The target was a DUF952 domain-containing protein from Chloroflexota, possibly a single domain of it.

Target sequence: MFHLCTIDAWNHAQLAGSYQADSLHTEGFIHCSTNEQWPHVRRARFAGRDDLVLLAIDPELLRWPVVWEPGGEGNQVFPHVYGPLNLDAVISVQILPT

Starting antibody Fv, numbered sequentially along each chain: VH: QVQLVQSGAEVKKPGSSVKVSCKASGGEYSFSRNIYSWVRQAPGQGLEWMGGIRLKYGTTNYAQKFQGRVTITADESTSTAYMELSSLRSEDTAVYYCARESFFIPLGVWGQGTTVTVSS VL: DIQMTQSPSSVSTSVGDRVTITCRASQDIVHMLAWYQQKPGKAPKLLIYDASKLASGVPSRFSGSGSGTDFTLTISTLQPEDFATYYCQQALSEPLTFGGGTKVDIK

In silico complex, binder last:
Amino acid sequence: MFHLCTIDAWNHAQLAGSYQADSLHTEGFIHCSTNEQWPHVRRARFAGRDDLVLLAIDPELLRWPVVWEPGGEGNQVFPHVYGPLNLDAVISVQILPT
Amino acid sequence: QVQLVQSGAEVKKPGSSVKVSCKASGGEYSFSRNIYSWVRQAPGQGLEWMGGIRLKYGTTNYAQKFQGRVTITADESTSTAYMELSSLRSEDTAVYYCARESFFIPLGVWGQGTTVTVSS
Amino acid sequence: DIQMTQSPSSVSTSVGDRVTITCRASQDIVHMLAWYQQKPGKAPKLLIYDASKLASGVPSRFSGSGSGTDFTLTISTLQPEDFATYYCQQALSEPLTFGGGTKVDIK
Repeated sequence: MFHLCTIDAWNHAQLAGSYQADSLHTEGFIHCSTNEQWPHVRRARFAGRDDLVLLAIDPELLRWPVVWEPGGEGNQVFPHVYGPLNLDAVISVQILPT
Repeated sequence: QVQLVQSGAEVKKPGSSVKVSCKASGGEYSFSRNIYSWVRQAPGQGLEWMGGIRLKYGTTNYAQKFQGRVTITADESTSTAYMELSSLRSEDTAVYYCARESFFIPLGVWGQGTTVTVSS
Repeated sequence: DIQMTQSPSSVSTSVGDRVTITCRASQDIVHMLAWYQQKPGKAPKLLIYDASKLASGVPSRFSGSGSGTDFTLTISTLQPEDFATYYCQQALSEPLTFGGGTKVDIK
């Protein structure tokens, strides 16, 4: 399971001890993706950004539930995390090229 | 389902501008949910992406080669995208295509192409 | 910019043959690779997206494979209507870039 965020947001999460996205406060969950989905999310929503990282997440280590539901992009369902990401569930971080 | 119909062929002089239209019709998807790209093909040559417009976010991006000469716009009320290329040169002689991209499917629908001939 | 190197540039072949076309990206594009067919005087037509997914209405004799930097289009049993030029295209980042094309001609 994957999540796209800025390197600044990831750095703040490491200092705070958990990761929160703005969508957690505006929509009630954090947007995540499968391996097939995340490049399309990047292409559609984050084109031209040079400050992105890709978080690889083990859903079995998450403290908050994962719900698979429509993300508003086509007719596909996306994994949504209904709470902050605990950092020990993040198993790798990849800096994405532009 | 979705069809892209482009404006007709144009003959232009060097230094002038051309504006090509691309009208989307058919299908159930909103014009404003898609990305519209412009791709050109010079005679006997390959395909070259010029730029595109993301209507959902109101943003445009251009290939560096065309930066400053190309302007891509859209009119949502008529479901029409436009590409204007200025300061035309003979090497701008090409077929100009519009193409639609959806979230998962890159350049899945193409217009018929518009031939632009630049000659003195 | 991501450069796409396509080979061969042309192939002479016969109806019923298997045709294999390769495409190499200058950097990792994951699975964000499309294949197009173009006939003279016509717009390109999407065949394959996400490296291996068949576009709607495309015959199953067309298949795509690969990930990362190396990708392949295969036509299992060439038909008369398959004589055309084929292009790969990366869809990971702008500018979108195409391979140089492979012209598939009758032998």

All structures and binding effects described here were computed, and none was measured.

The first variant had histidine in place of heavy-chain Phe104, arginine in place of light-chain Gln27 and methionine in place of light-chain Leu96. Its predicted affinity was about that of the starting design, which remained the baseline. His104 still lay against target His40 and now hydrogen-bonded to target Gln76. Arg27 reached the backbone of target Thr98, and Met96 preserved the contact with target Arg43. Heavy-chain Phe103 lost its backbone hydrogen bond to target His40, perhaps offsetting these gains.

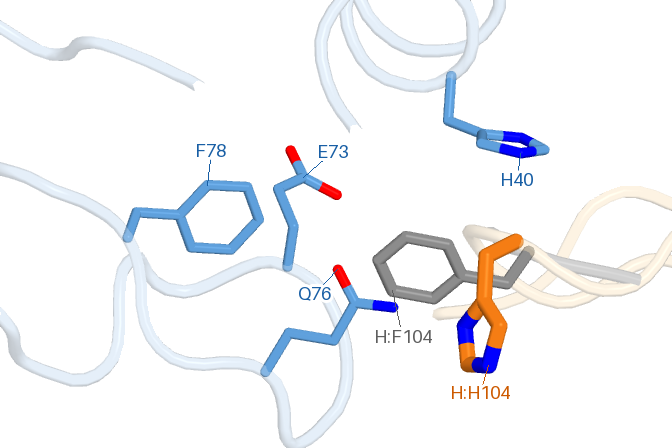
Histidine (orange) in place of heavy-chain Phe104 (gray), with target His40, Glu73, Gln76 and Phe78 in blue. Here and below, any dashes link polar atoms that lie close in one sampled model; only those that persist from model to model count as bonds in the text.

With tryptophan in place of heavy-chain Tyr57, asparagine in place of heavy-chain Phe103 and phenylalanine in place of light-chain Ala91, the model gave a roughly equivalent binder, and the baseline stayed. Phe103 had touched target His40, Val41, Ala44, Glu73 and Phe78, whereas Asn103 met only Gly74. Trp57 still rested on target Arg45, and Phe91 added packing against target His40 and Arg43, which may have compensated.

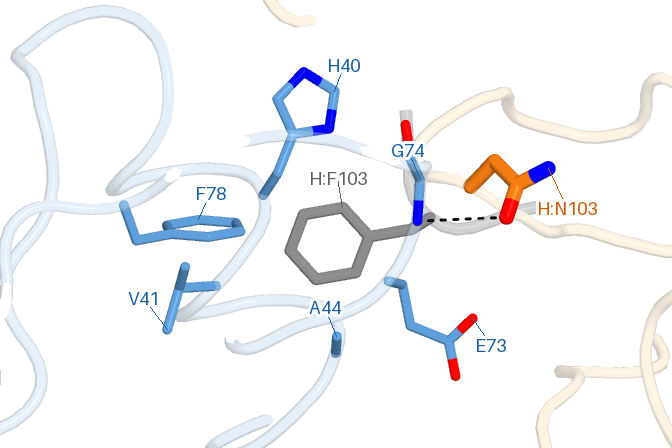
Asparagine in place of heavy-chain Phe103, with target His40, Val41, Ala44, Glu73, Gly74 and Phe78.

Leucine in place of both heavy-chain Phe103 and light-chain Val30 was examined with phenylalanine in place of light-chain His31. Predicted binding was essentially unaffected, and nothing was carried forward. Leu103 retained only target His40, while Leu30 extended from target Trp38 to Pro39. Phe31 covered target Glu36 and Pro39 without the histidine's hydrogen bond. A ring at heavy-chain 103 again seemed dispensable.

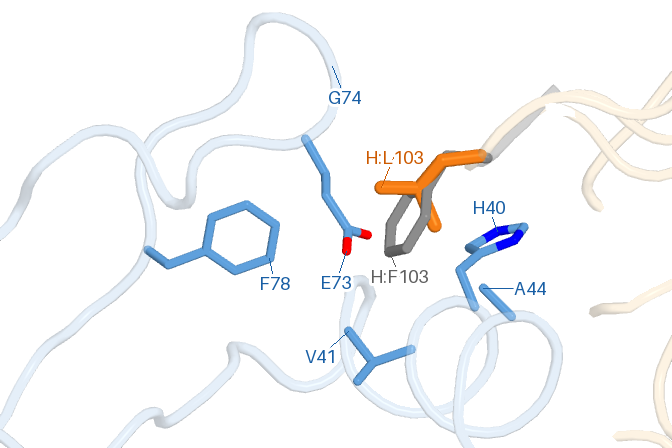
Leucine in place of heavy-chain Phe103, with target His40, Val41, Ala44, Glu73, Gly74 and Phe78.

Tyrosine in place of heavy-chain Phe103, paired with lysine in place of light-chain Leu92, gave far lower predicted affinity than the baseline. The complex could not be modelled reliably. Leu92 had grazed target Pro39 and Arg42, so lysine might have met repulsion from that arginine, though the tyrosine's added hydroxyl could also have been responsible.

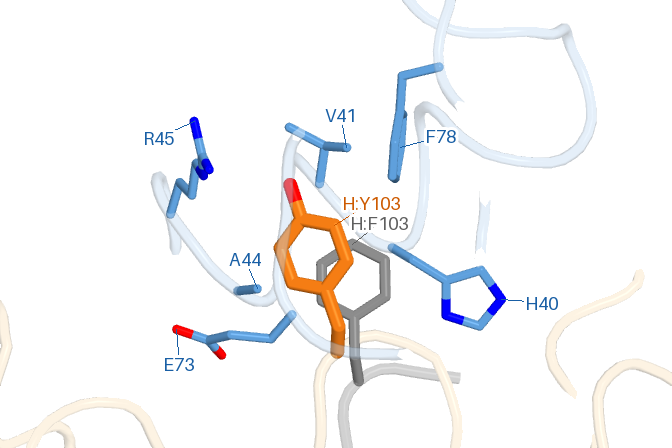
Tyrosine in place of heavy-chain Phe103, with target His40, Val41, Ala44, Arg45, Glu73 and Phe78.

With methionine in place of light-chain Lys53 and valine in place of light-chain Glu94, the binder was predicted to be inferior. Lys53 had formed a salt bridge with target Glu36, and Glu94 with target Arg43. Neither neutral replacement could do so, and heavy-chain Lys56 also lost its pairing with target Glu73. Poorer charge complementarity was the likely cost.

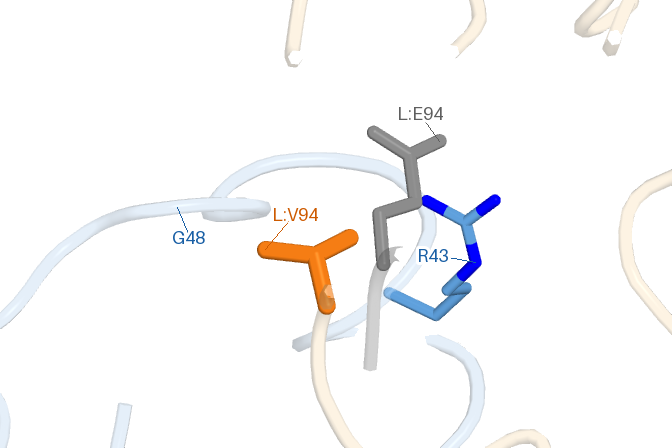
Valine in place of light-chain Glu94, with target Arg43 and Gly48.

The next variant carried tyrosine in place of heavy-chain Phe104, valine in place of light-chain Met32 and methionine in place of light-chain Leu96. Computed binding was diminished. Tyr104 kept its packing and added a hydrogen bond to target Gln76, and Met96 still met target Arg43. The shorter Val32 touched target Pro39 but no longer His40, a plausible cause, and light-chain His31 lost its bond to the backbone of target Glu36.

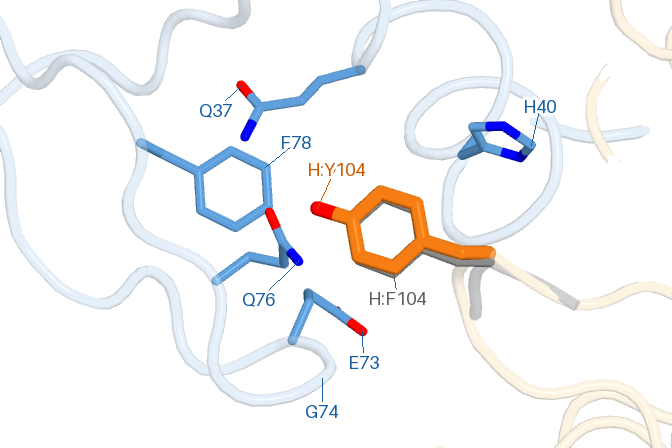
Tyrosine in place of heavy-chain Phe104, with target Gln37, His40, Glu73, Gly74, Gln76 and Phe78.

Tyrosine in place of both light-chain Gln27 and Asp50 left predicted affinity far below the baseline's, with no dependable binding geometry. Gln27 had only brushed target Pro97, whereas Asp50 had hydrogen-bonded to target His40. Exchanging that compact carboxylate for a bulky ring seemed the likelier problem.

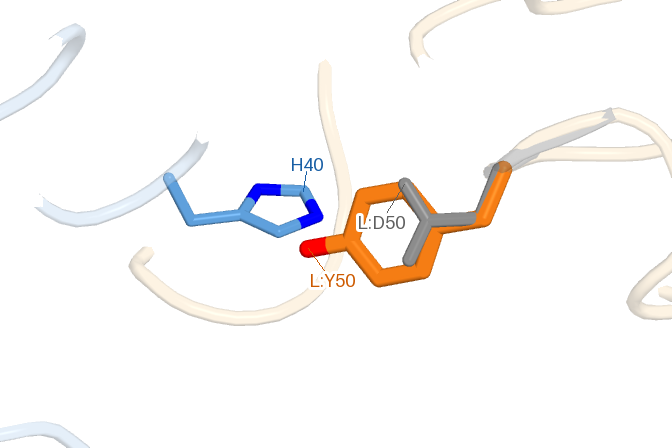
Tyrosine in place of light-chain Asp50, laid onto the earlier design's pose, with target His40.

With serine in place of heavy-chain Arg33, leucine in place of light-chain Ala91 and tyrosine in place of light-chain Leu92, the model gave a superior binder, which became the baseline. Tyr92 lay against target Arg42 and hydrogen-bonded to it through its own backbone, where leucine had scarcely reached. Aromatic rings suit arginine's flat, charged end, so this may have driven the gain. Leu91 remained marginal to target Arg43, and neither residue at heavy-chain 33 held a lasting contact.

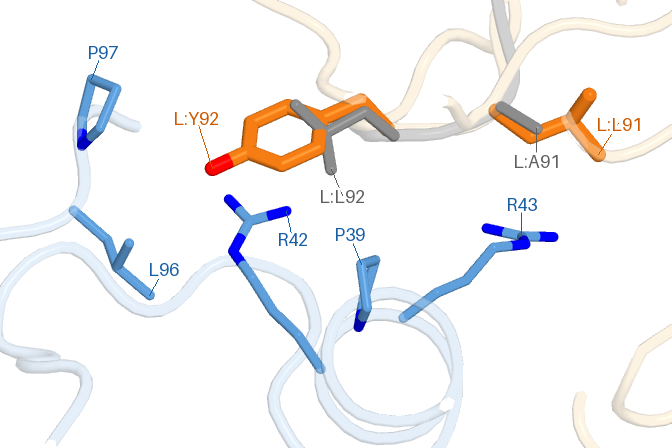
Tyrosine and leucine in place of light-chain Leu92 and Ala91, respectively, with target Pro39, Arg42, Arg43, Leu96 and Pro97.

Tyrosine in place of heavy-chain Ile35 was combined with leucine in place of heavy-chain Phe103 and phenylalanine in place of light-chain His31. Predicted binding was enhanced, and all three were retained. Tyr35, like isoleucine, only skimmed target Arg43. Leu103 kept the backbone bond to target His40 but packed only against Glu73, and Phe31 covered target Glu36 and Pro39. Nearby, heavy-chain Phe104 reached target Phe78, and the light-chain Leu91 backbone bonded to target Arg43. Since Leu103 and Phe31 had appeared earlier without benefit, the gain may have depended on Tyr35 or the altered baseline.

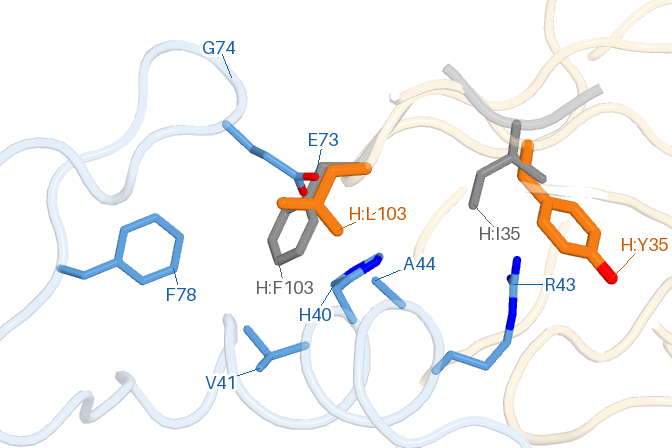
Leucine and tyrosine in place of heavy-chain Phe103 and Ile35, respectively, with target His40, Val41, Arg43, Ala44, Glu73, Gly74 and Phe78.

With arginine in place of heavy-chain Tyr57 and isoleucine in place of light-chain Leu96, predicted affinity fell below the new baseline's. Tyr57 had nestled against target Ala44, Arg45 and Glu73, hydrogen-bonding to the latter two. Arg57 kept only target Arg45, probably at the price of charge repulsion. Ile96 still touched target Arg43, but light-chain Leu91 lost its bond to that residue.

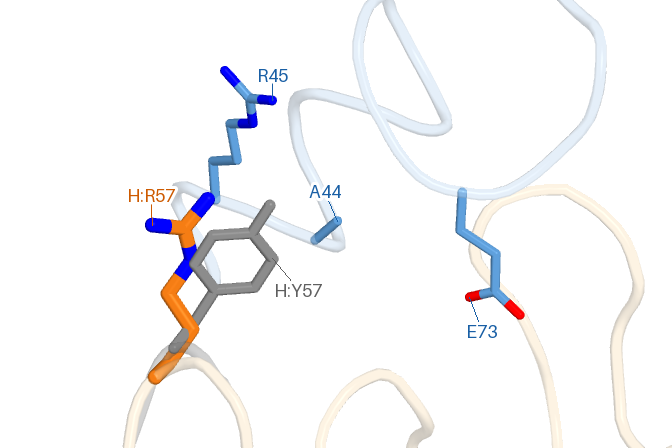
Arginine in place of heavy-chain Tyr57, with target Ala44, Arg45 and Glu73.

Asparagine in place of heavy-chain Phe104, glutamine in place of light-chain Met32 and aspartate in place of light-chain Leu91 made a far inferior binder in the model. Phe104 had spanned target Gln37, His40, Gln76 and Phe78, but Asn104 met only His40. Gln32 added a hydrogen bond to target His40, and Asp91 kept the backbone bond to target Arg43. Lost ring packing and the cost of burying polar groups probably outweighed those bonds.

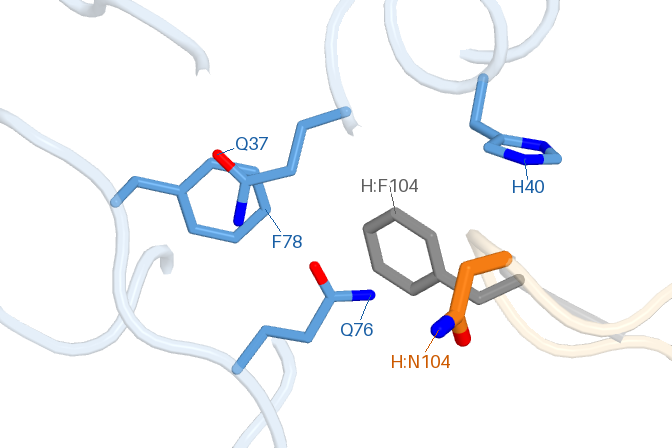
Asparagine in place of heavy-chain Phe104, with target Gln37, His40, Gln76 and Phe78.

Tyrosine in place of both light-chain Asp50 and Leu91 was examined with glycine in place of light-chain Tyr92. Computed binding was greatly diminished, and no trustworthy pose emerged. Glycine removed the ring that had rested on target Trp38 and Arg42, while Tyr50 again sacrificed the carboxylate bonded to target His40. Either loss, or the added bulk near target Arg43, could have mattered.

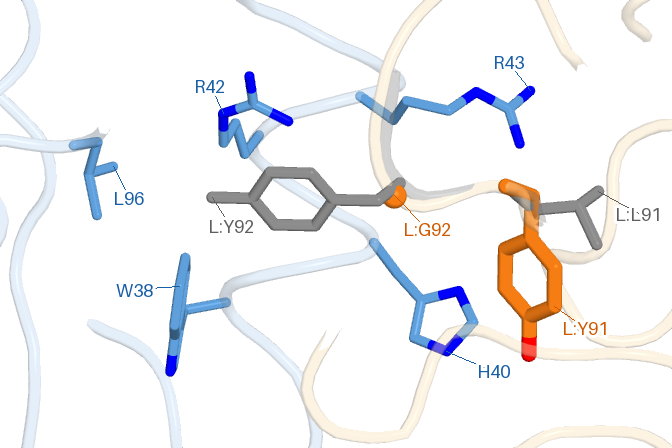
Glycine and tyrosine in place of light-chain Tyr92 and Leu91, respectively, laid onto the earlier design's pose, with target Trp38, His40, Arg42, Arg43 and Leu96.

Phenylalanine in place of heavy-chain Glu101, tyrosine in place of light-chain Phe31 and leucine in place of light-chain Glu94 gave far lower predicted affinity. The binder's placement became uncertain. Both glutamates had formed salt bridges with target Arg43, and removing them plausibly left its charge unpaired. The effect of adding a hydroxyl beside target Glu36 and Pro39 could not be separated.

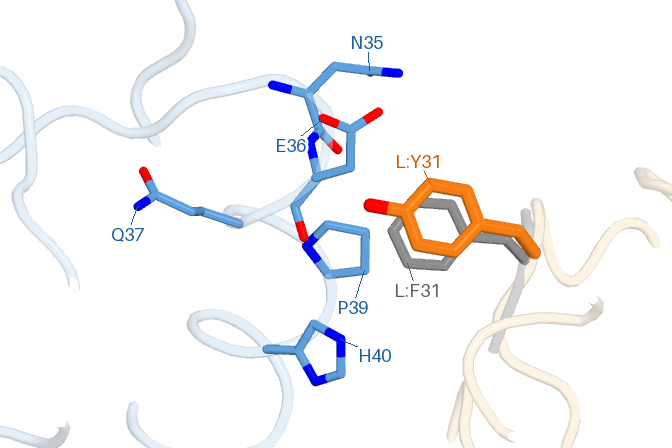
Tyrosine in place of light-chain Phe31, laid onto the earlier design's pose, with target Asn35, Glu36, Gln37, Pro39 and His40.

With proline in place of heavy-chain Lys56 and tryptophan in place of light-chain Tyr92, the binder was predicted to be superior and became the baseline. Trp92 preserved the contacts with target Trp38 and Arg42, extended to Pro97, and hydrogen-bonded to the backbone of Pro97 and Thr98. Pro56 gave up the salt bridge to target Glu73, and heavy-chain Tyr57 withdrew from target Ala44 and Arg45. The larger ring's reach was therefore the more apparent explanation, although it was not tested alone.

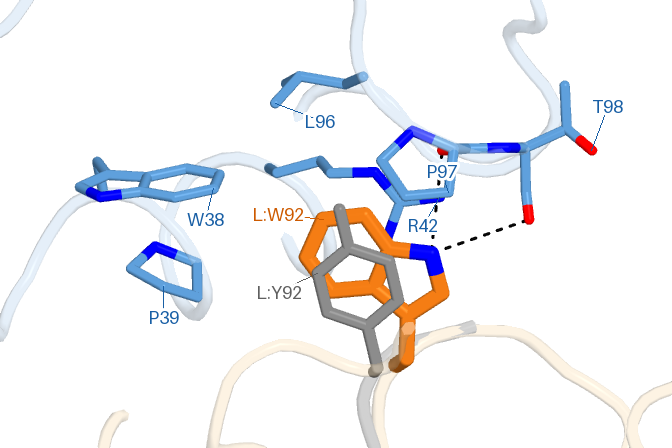
Tryptophan in place of light-chain Tyr92, with target Trp38, Pro39, Arg42, Leu96, Pro97 and Thr98.

Another variant had glutamine in place of heavy-chain Tyr35, asparagine in place of light-chain Met32 and tyrosine in place of light-chain Trp92. Predicted binding was sharply diminished, leaving no reliable complex. Tyr92 had served in earlier baselines, so reversion alone seemed insufficient. Shortening the side chain over target Pro39 and His40, or removing the ring near target Arg43, probably contributed.

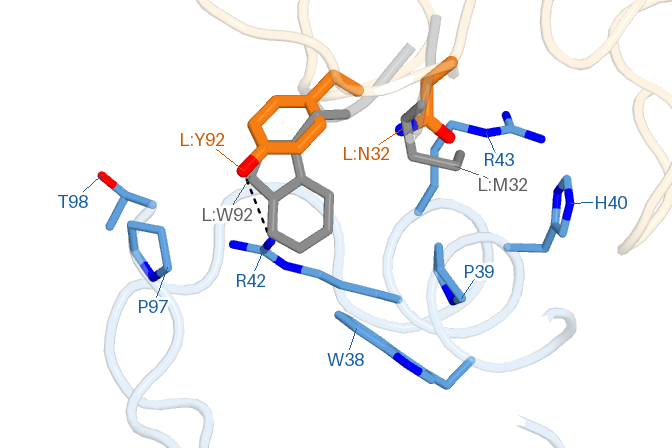
Tyrosine and asparagine in place of light-chain Trp92 and Met32, respectively, with target Trp38, Pro39, His40, Arg42, Arg43, Pro97 and Thr98.

With asparagine in place of heavy-chain Tyr29, glutamate in place of light-chain Asp50 and threonine in place of light-chain Ser93, computed affinity was lower than the baseline's. Glu50 lost target His40 despite keeping the charge, suggesting that length mattered. Thr93 still bonded to target Arg42 but no longer to the Thr98 backbone. Heavy-chain position 29 stayed out of regular contact, while heavy-chain Phe104 slipped off target His40 and Phe78.

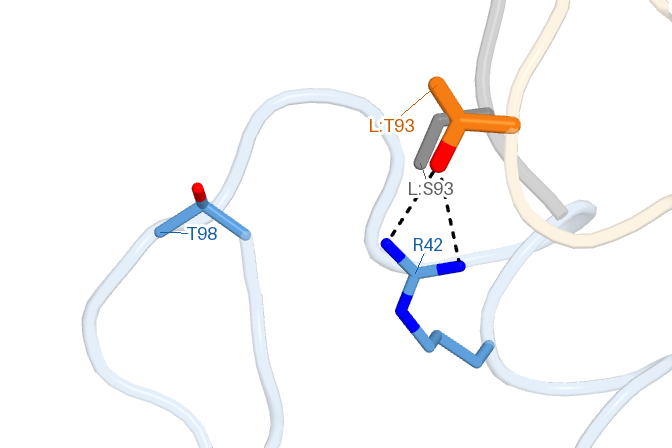
Threonine in place of light-chain Ser93, with target Arg42 and Thr98.

The best design thus carried heavy-chain Ser33, Tyr35, Pro56 and Leu103 with light-chain Phe31, Leu91 and Trp92. It was predicted to bind far better than the starting design, through a confidently modelled interface.

Final sequence: VH: QVQLVQSGAEVKKPGSSVKVSCKASGGEYSFSSNYYSWVRQAPGQGLEWMGGIRLPYGTTNYAQKFQGRVTITADESTSTAYMELSSLRSEDTAVYYCARESLFIPLGVWGQGTTVTVSS VL: DIQMTQSPSSVSTSVGDRVTITCRASQDIVFMLAWYQQKPGKAPKLLIYDASKLASGVPSRFSGSGSGTDFTLTISTLQPEDFATYYCQQLWSEPLTFGGGTKVDIK

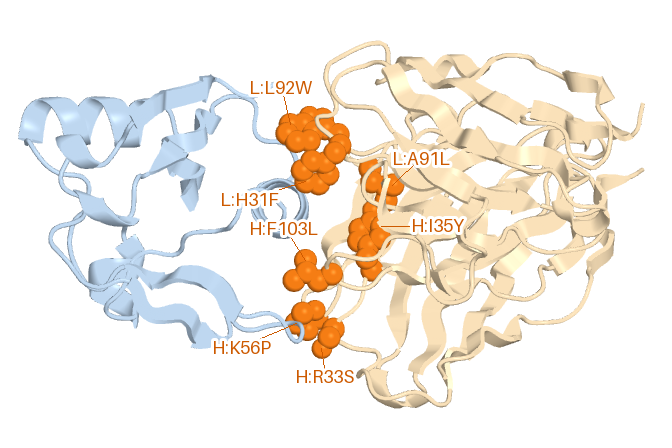
The whole final complex, with the target pale blue, the binder pale orange and side chains differing from the start as orange spheres.

Overall, the predictions favored a binder gripping the target helix from Gln37 to Ala44, although grouped substitutions left individual contributions uncertain. They favored a large aromatic at light-chain 92, preferably tryptophan, against target Trp38, Arg42 and Pro97, with light-chain Ser93 bonding alongside. Around target Pro39 and His40, they favored a ring at heavy-chain 104, the long nonpolar light-chain Met32 and the short acidic light-chain Asp50. Target Arg43 suited acidic partners at heavy-chain 101 and light-chain 94, and target Glu36 suited light-chain Lys53, with light-chain Phe31 packing beside it. Heavy-chain 103 tolerated smaller side chains. The changes to avoid, on these predictions, were removing the acids near target Arg43, placing positive charges beside target Arg42 or Arg45, enlarging light-chain Asp50, and putting shorter or polar residues at light-chain 32 or a small amide at heavy-chain 104.